# Fitting an antibody Fv to an acidic site on a DUF1858 protein

The site on this DUF1858 domain-containing protein from Chloroflexota posed a mixed chemical problem: a binder had to cover an exposed hydrophobic loop while accommodating the carboxylates on either side. Nothing was measured in a lab, and every structure and outcome here was computed.

Target sequence: MKDEIVAHSLPTSDMTVAEVLEYWPETVSVFQDFKTACVGCVMAPFDTMSDVARIYQLELSEIIEALHRAVKMADQDGGPATD

Starting Fv: VH: EVQLQESGPSLVKPSQTLSLTCSVTGDSITSGIWSWIRKFPGNKLEYMGYISSTGSKYYHPSLKSRISITRDTSKNQYYLQLNSVTTEDTATYYCARSPNAYWGQGTSVTVSS VL: DIVLTQSPATLSVTPGDSVSLSCRASQSIGQRLHWYQQKSHESPRLLIKYADERLSGIPSRFSGSGSGTDFTLSINSVETEDFGMYFCQQTLELPATFGGGTKLEIK

Backbone model:
């Protein structure tokens, strides 16, 4: 994992929307997809991932997995699948 | 177990710069959003701004020309600098971790000749 | 800026009374409304987050309700330790503004 240099290797449920986007700008597409699918939904900067899931009745695990996929896809520069 | 503690002068003269330190223990300031909030005489609270986990900053528009929020990650401290103060800046200043319920005890600052 | 208007400014009650404190937002904020208590010489204490979610350790006599622009903090059977200032705060957008407060005092 490239995270040995970074204090946060992957998005966690207690991180805010603002923090996730700052650490991993590539996750913007995950939030945009959510906004497109949920008319009138807003992601406020101080909301945590857990808060977003609770407020909009979403599965937290699905949000976290989507964020992790976006981070991992961005990290695959140079050979993502050796198997 | 995050703890925040404000420190700095309790008296500042008009036109000078107010400088405060927030010392953080129990978590790293490279995780979370670290805010300054002040309470005026008369119990009015004002959200002043923050420094984020990566060092990005937000400032209240009314303060933008006079405020600076900075940090030193090696000391786990973040700072408020407010330039050109007037008596209207007399307040109790709090550091706080957003969105969580962690606040410092507050430090009272009077701006007076 | 989103303006939060709290009413009443002062609420005088006898211990055992039940009370409601109002916070009204100048535009819809969904559920991004939080309630704080502040006693003399203390830091604010978060009671309710996201309109109705009581934090761990907060007595069950405190409850929050509302969505959009109109929010209420209810205290069922006020106790002597409940007297002090109550503030609402919105976090939908920056600056994360506070209401003007309601002082809960003994009659």
């Amino acid at each position: 994992m490239k995270d040995e240099i970074v204090a946060h290797s992957l998005p966690t449920s207690d991180m805010t929307v603002a923090e996730v986007l700052e650490y991993w700008p590539e996750t913007v597409s995950v939030f945009q997809d959510f906004k497109t699918a949920c008319v009138g939904c807003v992601m406020a900067p101080f909301d945590t991932m857990s808060d977003v899931a609770r407020i909009y009745q979403l599965e937290l695990s699905e949000i976290i997995e989507a964020l992790h996929r976006a981070v991992k896809m961005a990290d695959q520069d140079g050979g993502p699948a050796t198997d | 177990e995050v703890q925040l503690q404000e420190s700095g002068p309790s008296l500042v003269k008009p036109s000078q710069t107010l400088s405060l330190t927030c010392s953080v223990t129990g978590d790293s300031i490279t995780s979370g959003i670290w805010s300054w909030i002040r309470k005026f005489p008369g119990n009015k609270l004002e959200y002043m701004g923050y420094i984020s986990s990566t060092g990005s900053k937000y400032y209240h528009p009314s303060l933008k020309s006079r405020i600076s929020i900075t940090r030193d990650t090696s000391k786990n401290q973040y700072y408020l600098q407010l330039n050109s103060v007037t008596t209207e800046d007399t307040a109790t200043y709090y550091c706080a971790r957003s969105p969580n319920a962690y606040w410092g005890q507050g430090t009272s600052v009077t701006v007076s000749s | 800026d989103i303006v939060l208007t709290q009413s009443p400014a002062t609420l005088s009650v006898t211990p055992g009374d039940s009370v409601s404190l109002s916070c009204r937002a100048s535009q819809s904020i969904g559920q991004r409304l939080h309630w704080y208590q502040q006693k003399s010489h203390e830091s604010p204490r978060l009671l309710i987050k996201y309109a109705d979610e009581r934090l761990s350790g907060i007595p069950s006599r405190f409850s929050g309700s509302g969505s959009g622009t109109d929010f209420t903090l209810s205290i069922n059977s006020v106790e002597t330790e409940d007297f002090g200032m109550y503030f609402c705060q919105q976090t939908l957008e920056l600056p994360a503004t506070f209401g003007g407060g309601t002082k809960l005092e003994i009659k």

Numbering is sequential along each chain, with binder residues marked heavy or light. At the start, target F46 lay among heavy I33, Y47, Y50, S98 and P99 and light T91 and L94. The heavy chain faced target E19 and E22, and the light chain faced target D47 and D51. Each mutant was compared with the parent sequence, meaning the best design up to that point.

## 1. Heavy S53L and heavy T54H

Heavy S53L with heavy T54H was predicted to be harmless, though no improvement. In CDR-H2, leucine rested against target E19, which serine had only grazed. Histidine kept threonine's packing on target E22 and Y23 but lost its hydrogen bond to E22, and the heavy G32 backbone lost its bond to target E19. Added packing may have offset the lost bonds. The parent sequence stood.

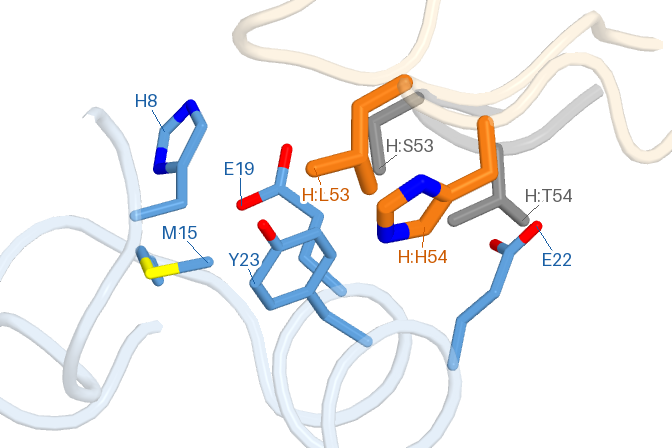
Heavy S53L and T54H near target E19, E22 and Y23, with old side chains gray, new ones orange and target residues blue. Dashes in these pictures mark polar contacts in a single prediction; the text goes by what most predictions agree on, which may be fewer bonds.

## 2. Heavy T54A and heavy S98Y

The replacements heavy T54A and S98Y were computed to be favorable, and both were kept. Alanine gave up the contacts with target E22 but still touched Y23. In CDR-H3, tyrosine lay against target F46 as serine had, and heavy P99 gained contact with target T48. An aromatic ring plausibly covered the phenylalanine better, though neither replacement was tested alone.

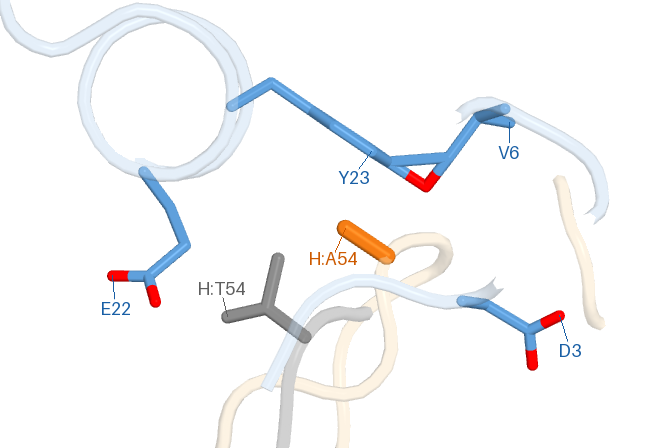
Heavy T54A beside target E22 and Y23.

## 3. Heavy S53D and heavy P99F

Combining heavy S53D and P99F was expected to reduce affinity sharply, and both were discarded. The serine had hydrogen-bonded to target E19, and the proline had rested on target T48. The mutant could not be placed reliably, so its contacts were unknown. Repulsion between carboxylates or a distorted CDR-H3 could have been responsible.

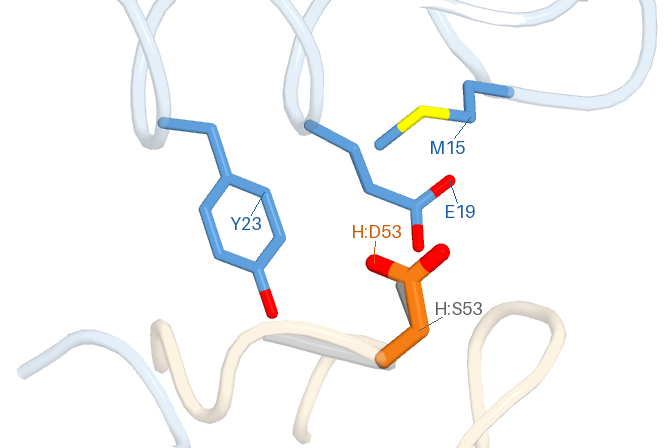
Heavy S53D laid onto the parent's pose, near target M15, E19 and Y23.

## 4. Heavy S56G and light Q31F

Heavy S56G and light Q31F were predicted to be helpful and entered the parent sequence. Glycine lost most of serine's contact with target E22, while the CDR-L1 phenylalanine, like glutamine before it, only brushed target I55. Neighboring light R32 gained packing on target V42, but the contacts at the replaced positions did not explain the gain.

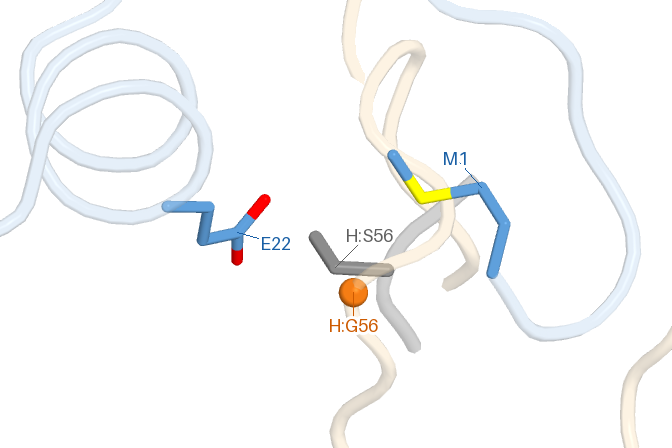
Heavy S56G with target M1 and E22.

## 5. Heavy Y50W and light L92G

The mutant carrying heavy Y50W and light L92G was computed to be strongly unfavorable and was dropped. The tyrosine had bordered target F46, and the CDR-L3 leucine had covered target V42. No trustworthy complex emerged. Tryptophan might have crowded the pocket, or glycine might have removed needed hydrophobic contact.

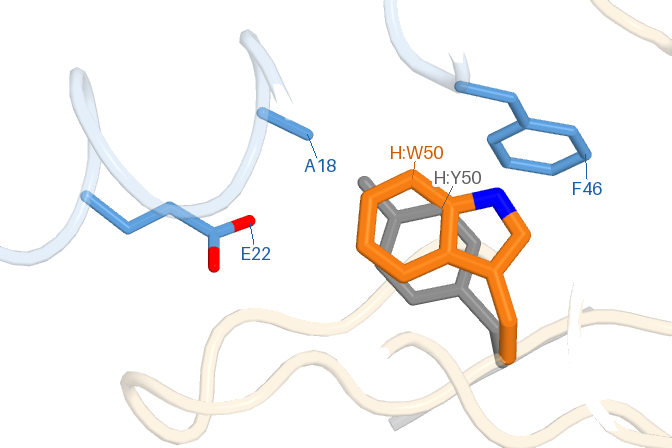
Heavy Y50W overlaid on the parent's pose, with target A18, E22 and F46.

## 6. Heavy Y98W and light Y50F

Together, heavy Y98W and light Y50F were predicted to be harmful, so neither was kept. Tryptophan stayed on target F46 and added a hydrogen bond to its backbone. In CDR-L2, phenylalanine retained target I55 but lost tyrosine's hydrogen bonds and packing with target D47 and D51. Light R32 also slipped off target V42. The missing hydroxyl seemed the likelier cause, although it was not isolated.

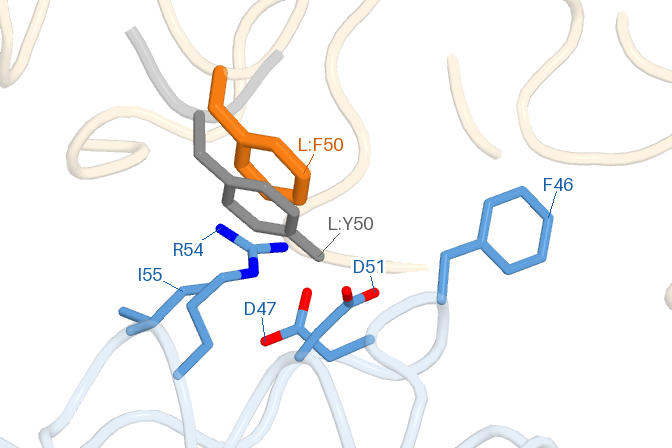
Light Y50F facing target D47, D51 and I55.

## 7. Heavy S52A and heavy G55S

Heavy S52A plus G55S was expected to reduce affinity greatly, leaving the parent sequence in place. Heavy S52 had hydrogen-bonded to target E22, and heavy G55 had skimmed target D3. The mutant had no dependable binding geometry. Losing the bond may have mattered, or the CDR-H2 turn may have needed glycine's backbone freedom.

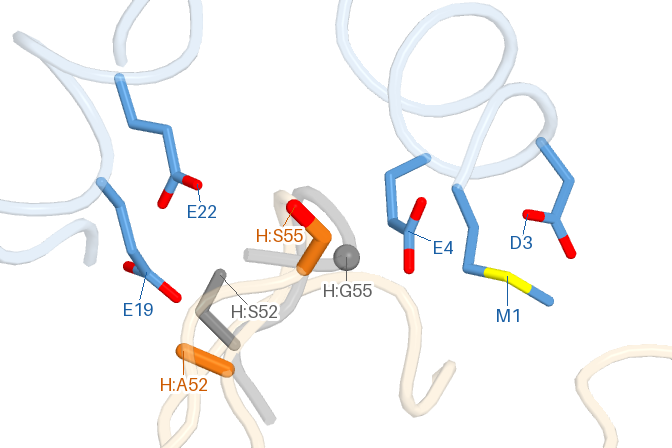
Heavy S52A and G55S near target D3, E19 and E22.

## 8. Light L92G

On its own, light L92G was predicted to be very harmful and was rejected. Without the leucine that had lain against target V42, the Fv could not be positioned with confidence. Lost hydrophobic contact and a looser CDR-L3 were both plausible causes. This replacement sufficed to account for mutant 5, leaving the effect of heavy Y50W unresolved.

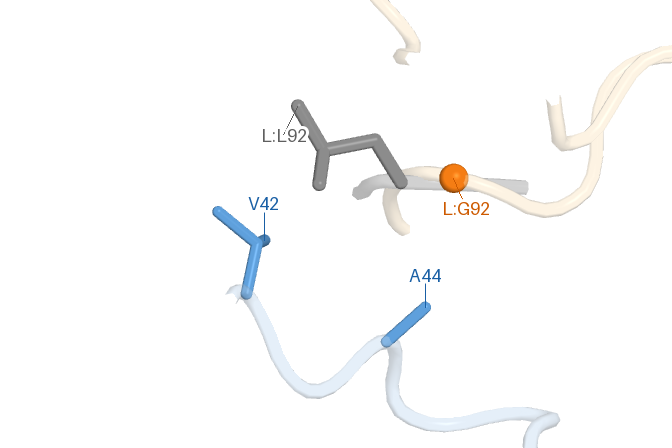
Light L92G beside target V42 and A44.

## 9. Heavy S31R and heavy S52L

Heavy S31R and S52L were expected to enhance affinity and were carried forward. In CDR-H1, arginine reached target M15, whereas serine had hardly met target E19. Leucine traded the hydrogen bond to target E22 for packing on A18 and E22. The backbones of heavy A54 and G55 now bonded to that glutamate, while heavy S53 lost bonds to target E19 and Y23. The hydroxyl of heavy S52 was thus dispensable here, perhaps because the backbone took over its role.

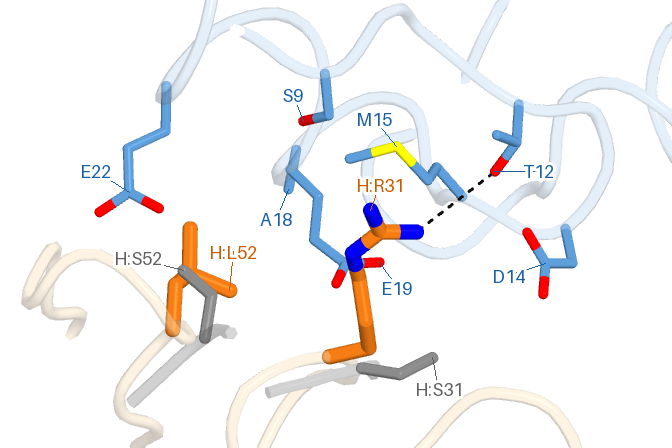
Heavy S31R and S52L with target M15, A18, E19 and E22.

## 10. Heavy Y98N and light I29V

Pairing heavy Y98N with light I29V was computed to be highly unfavorable, and the pair was set aside. Asparagine made no lasting contact where tyrosine had met target F46, and heavy R31 lost target M15. Light position 29 had no stable target contact in either form. Uncovering the phenylalanine was the simplest explanation, though valine could have altered CDR-L1 indirectly.

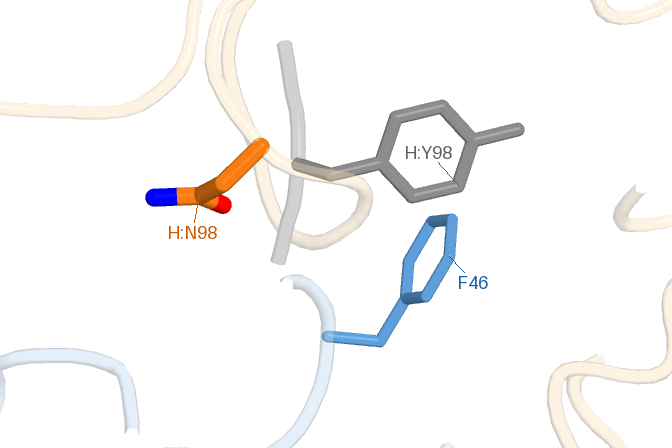
Heavy Y98N and target F46.

## 11. Heavy R31K and light E53W

Heavy R31K with light E53W was computed to be about neutral, and the parent sequence was retained. Lysine exchanged contact with target M15 for a salt bridge to D14. Tryptophan lay against target D51 and R54 but gave up glutamate's salt bridge to R54. Light K49 moved from near that like-charged arginine to pair with target D51. These trades appeared to cancel.

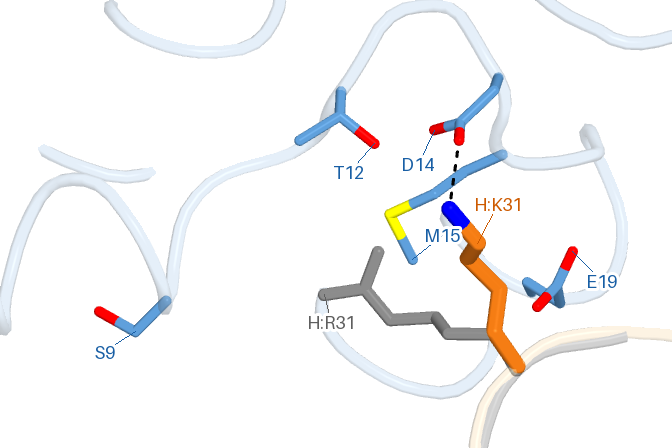
Heavy R31K near target D14 and M15.

## 12. Light R32H

The single replacement light R32H was predicted to be helpful and was adopted. Arginine had formed a salt bridge with target D47, hydrogen-bonded to target Y56 and the V42 backbone, and touched V42 and A44. Histidine made just a hydrogen bond to target D47. The contacts alone did not explain the gain, though a compact, largely neutral side chain may have cost less to bury.

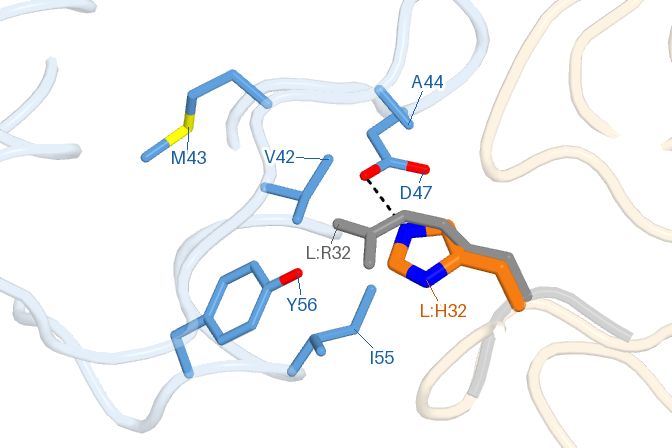
Light R32H among target V42, A44, D47 and Y56.

## 13. Heavy Y50R and heavy P99R

Introducing heavy Y50R and P99R was expected to reduce affinity severely, and neither was retained. The tyrosine had flanked target F46, and the proline had by then sat against target T16 and T48. No reliable arrangement was found for the mutant. Despite the target's acidity, these packing positions probably had little tolerance for long, charged side chains.

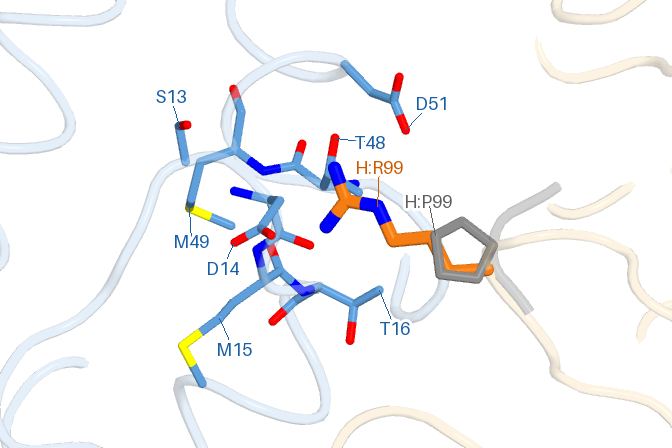
Heavy P99R placed on the parent's pose, near target T16 and T48.

## 14. Heavy A54M and light Y50E

Heavy A54M and light Y50E were computed to be unfavorable and were left out. Methionine kept alanine's contacts and also reached target I5. Glutamate still touched target I55, but put negative charge beside target D47 and D51, where tyrosine had made hydrogen bonds. That repulsion probably outweighed a new salt bridge from light K49 to target D51.

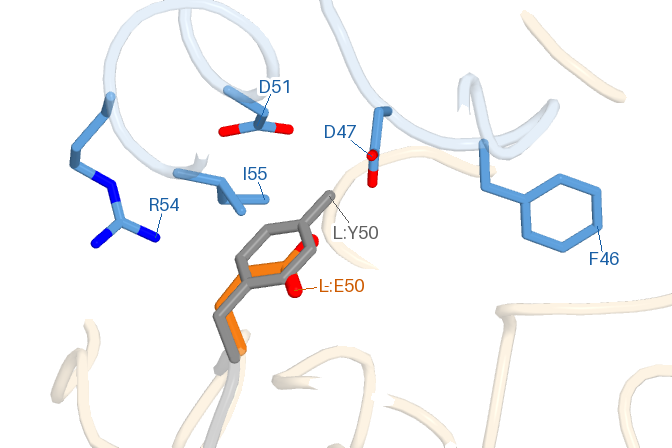
Light Y50E opposite target D47, D51 and I55.

## 15. Heavy R31K and light H32W

The combination of heavy R31K and light H32W was predicted to be very harmful and was not adopted. In this parent sequence, heavy R31 touched target H8 and paired with D14, and lysine preserved both interactions. Tryptophan kept the hydrogen bond to target D47 and added packing on V42, A44, D47 and I55, so lost contacts offered no explanation. Since lysine had been tolerated in mutant 11, the bulky indole was the stronger suspect.

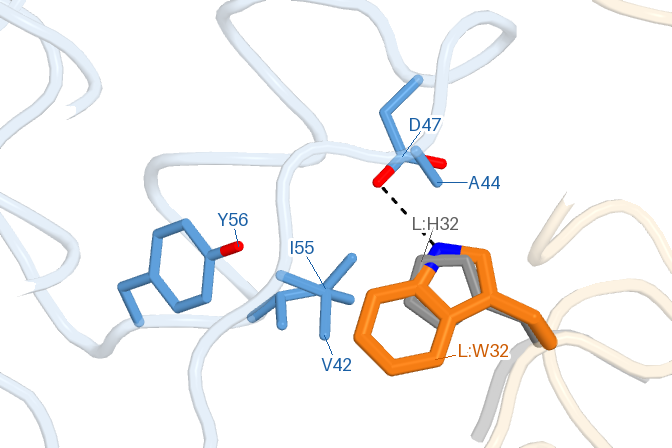
Light H32W with target V42, A44, D47 and I55.

## The final design

The best design overall was mutant 12, carrying heavy S31R, S52L, T54A, S56G and S98Y with light Q31F and R32H. It was computed to be far more favorable than the start, with moderate confidence in its predicted interface.

Final Fv: VH: EVQLQESGPSLVKPSQTLSLTCSVTGDSITRGIWSWIRKFPGNKLEYMGYILSAGGKYYHPSLKSRISITRDTSKNQYYLQLNSVTTEDTATYYCARYPNAYWGQGTSVTVSS VL: DIVLTQSPATLSVTPGDSVSLSCRASQSIGFHLHWYQQKSHESPRLLIKYADERLSGIPSRFSGSGSGTDFTLSINSVETEDFGMYFCQQTLELPATFGGGTKLEIK

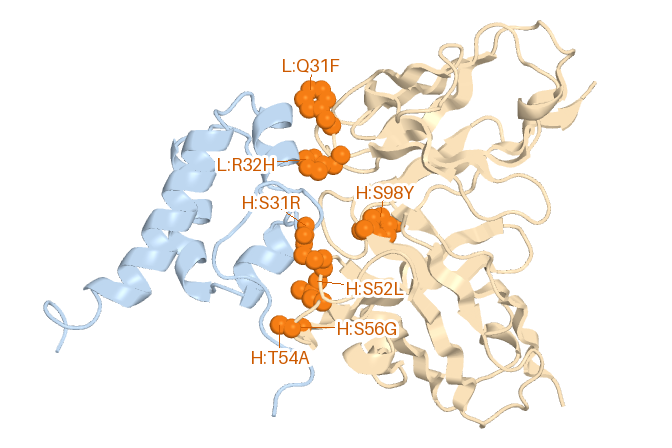
The whole final complex, with the target pale blue, the binder pale orange and side chains that differ from the start as orange spheres.

## What this target wants from a binder

The predictions favored a largely hydrophobic enclosure for target F46, built from heavy I33, Y47, Y50 and Y98 and light T91, L94 and A96. An aromatic side chain appeared to suit heavy 98. Alongside, heavy P99 covered target T16 and T48, and light L92, whose importance was tested alone, covered target V42.

At target D47 and D51, they favored neutral hydrogen-bonding groups: tyrosine at light 50, and histidine over arginine at light 32. Around target E22, the preferred CDR-H2 combined leucine at heavy 52 with small residues at heavy 54 to 56, whose backbones bonded to the glutamate. Either arginine or lysine at heavy 31 could pair with target D14.

The predictions argued most directly against glycine at light 92. With less certainty, because the replacements came in pairs, they also disfavored acids facing the target's carboxylates, loss of the light Y50 hydroxyl, asparagine at heavy 98, arginine at heavy 50, and bulky side chains at heavy 99 or light 32. Extra contacts alone were a poor guide to predicted affinity.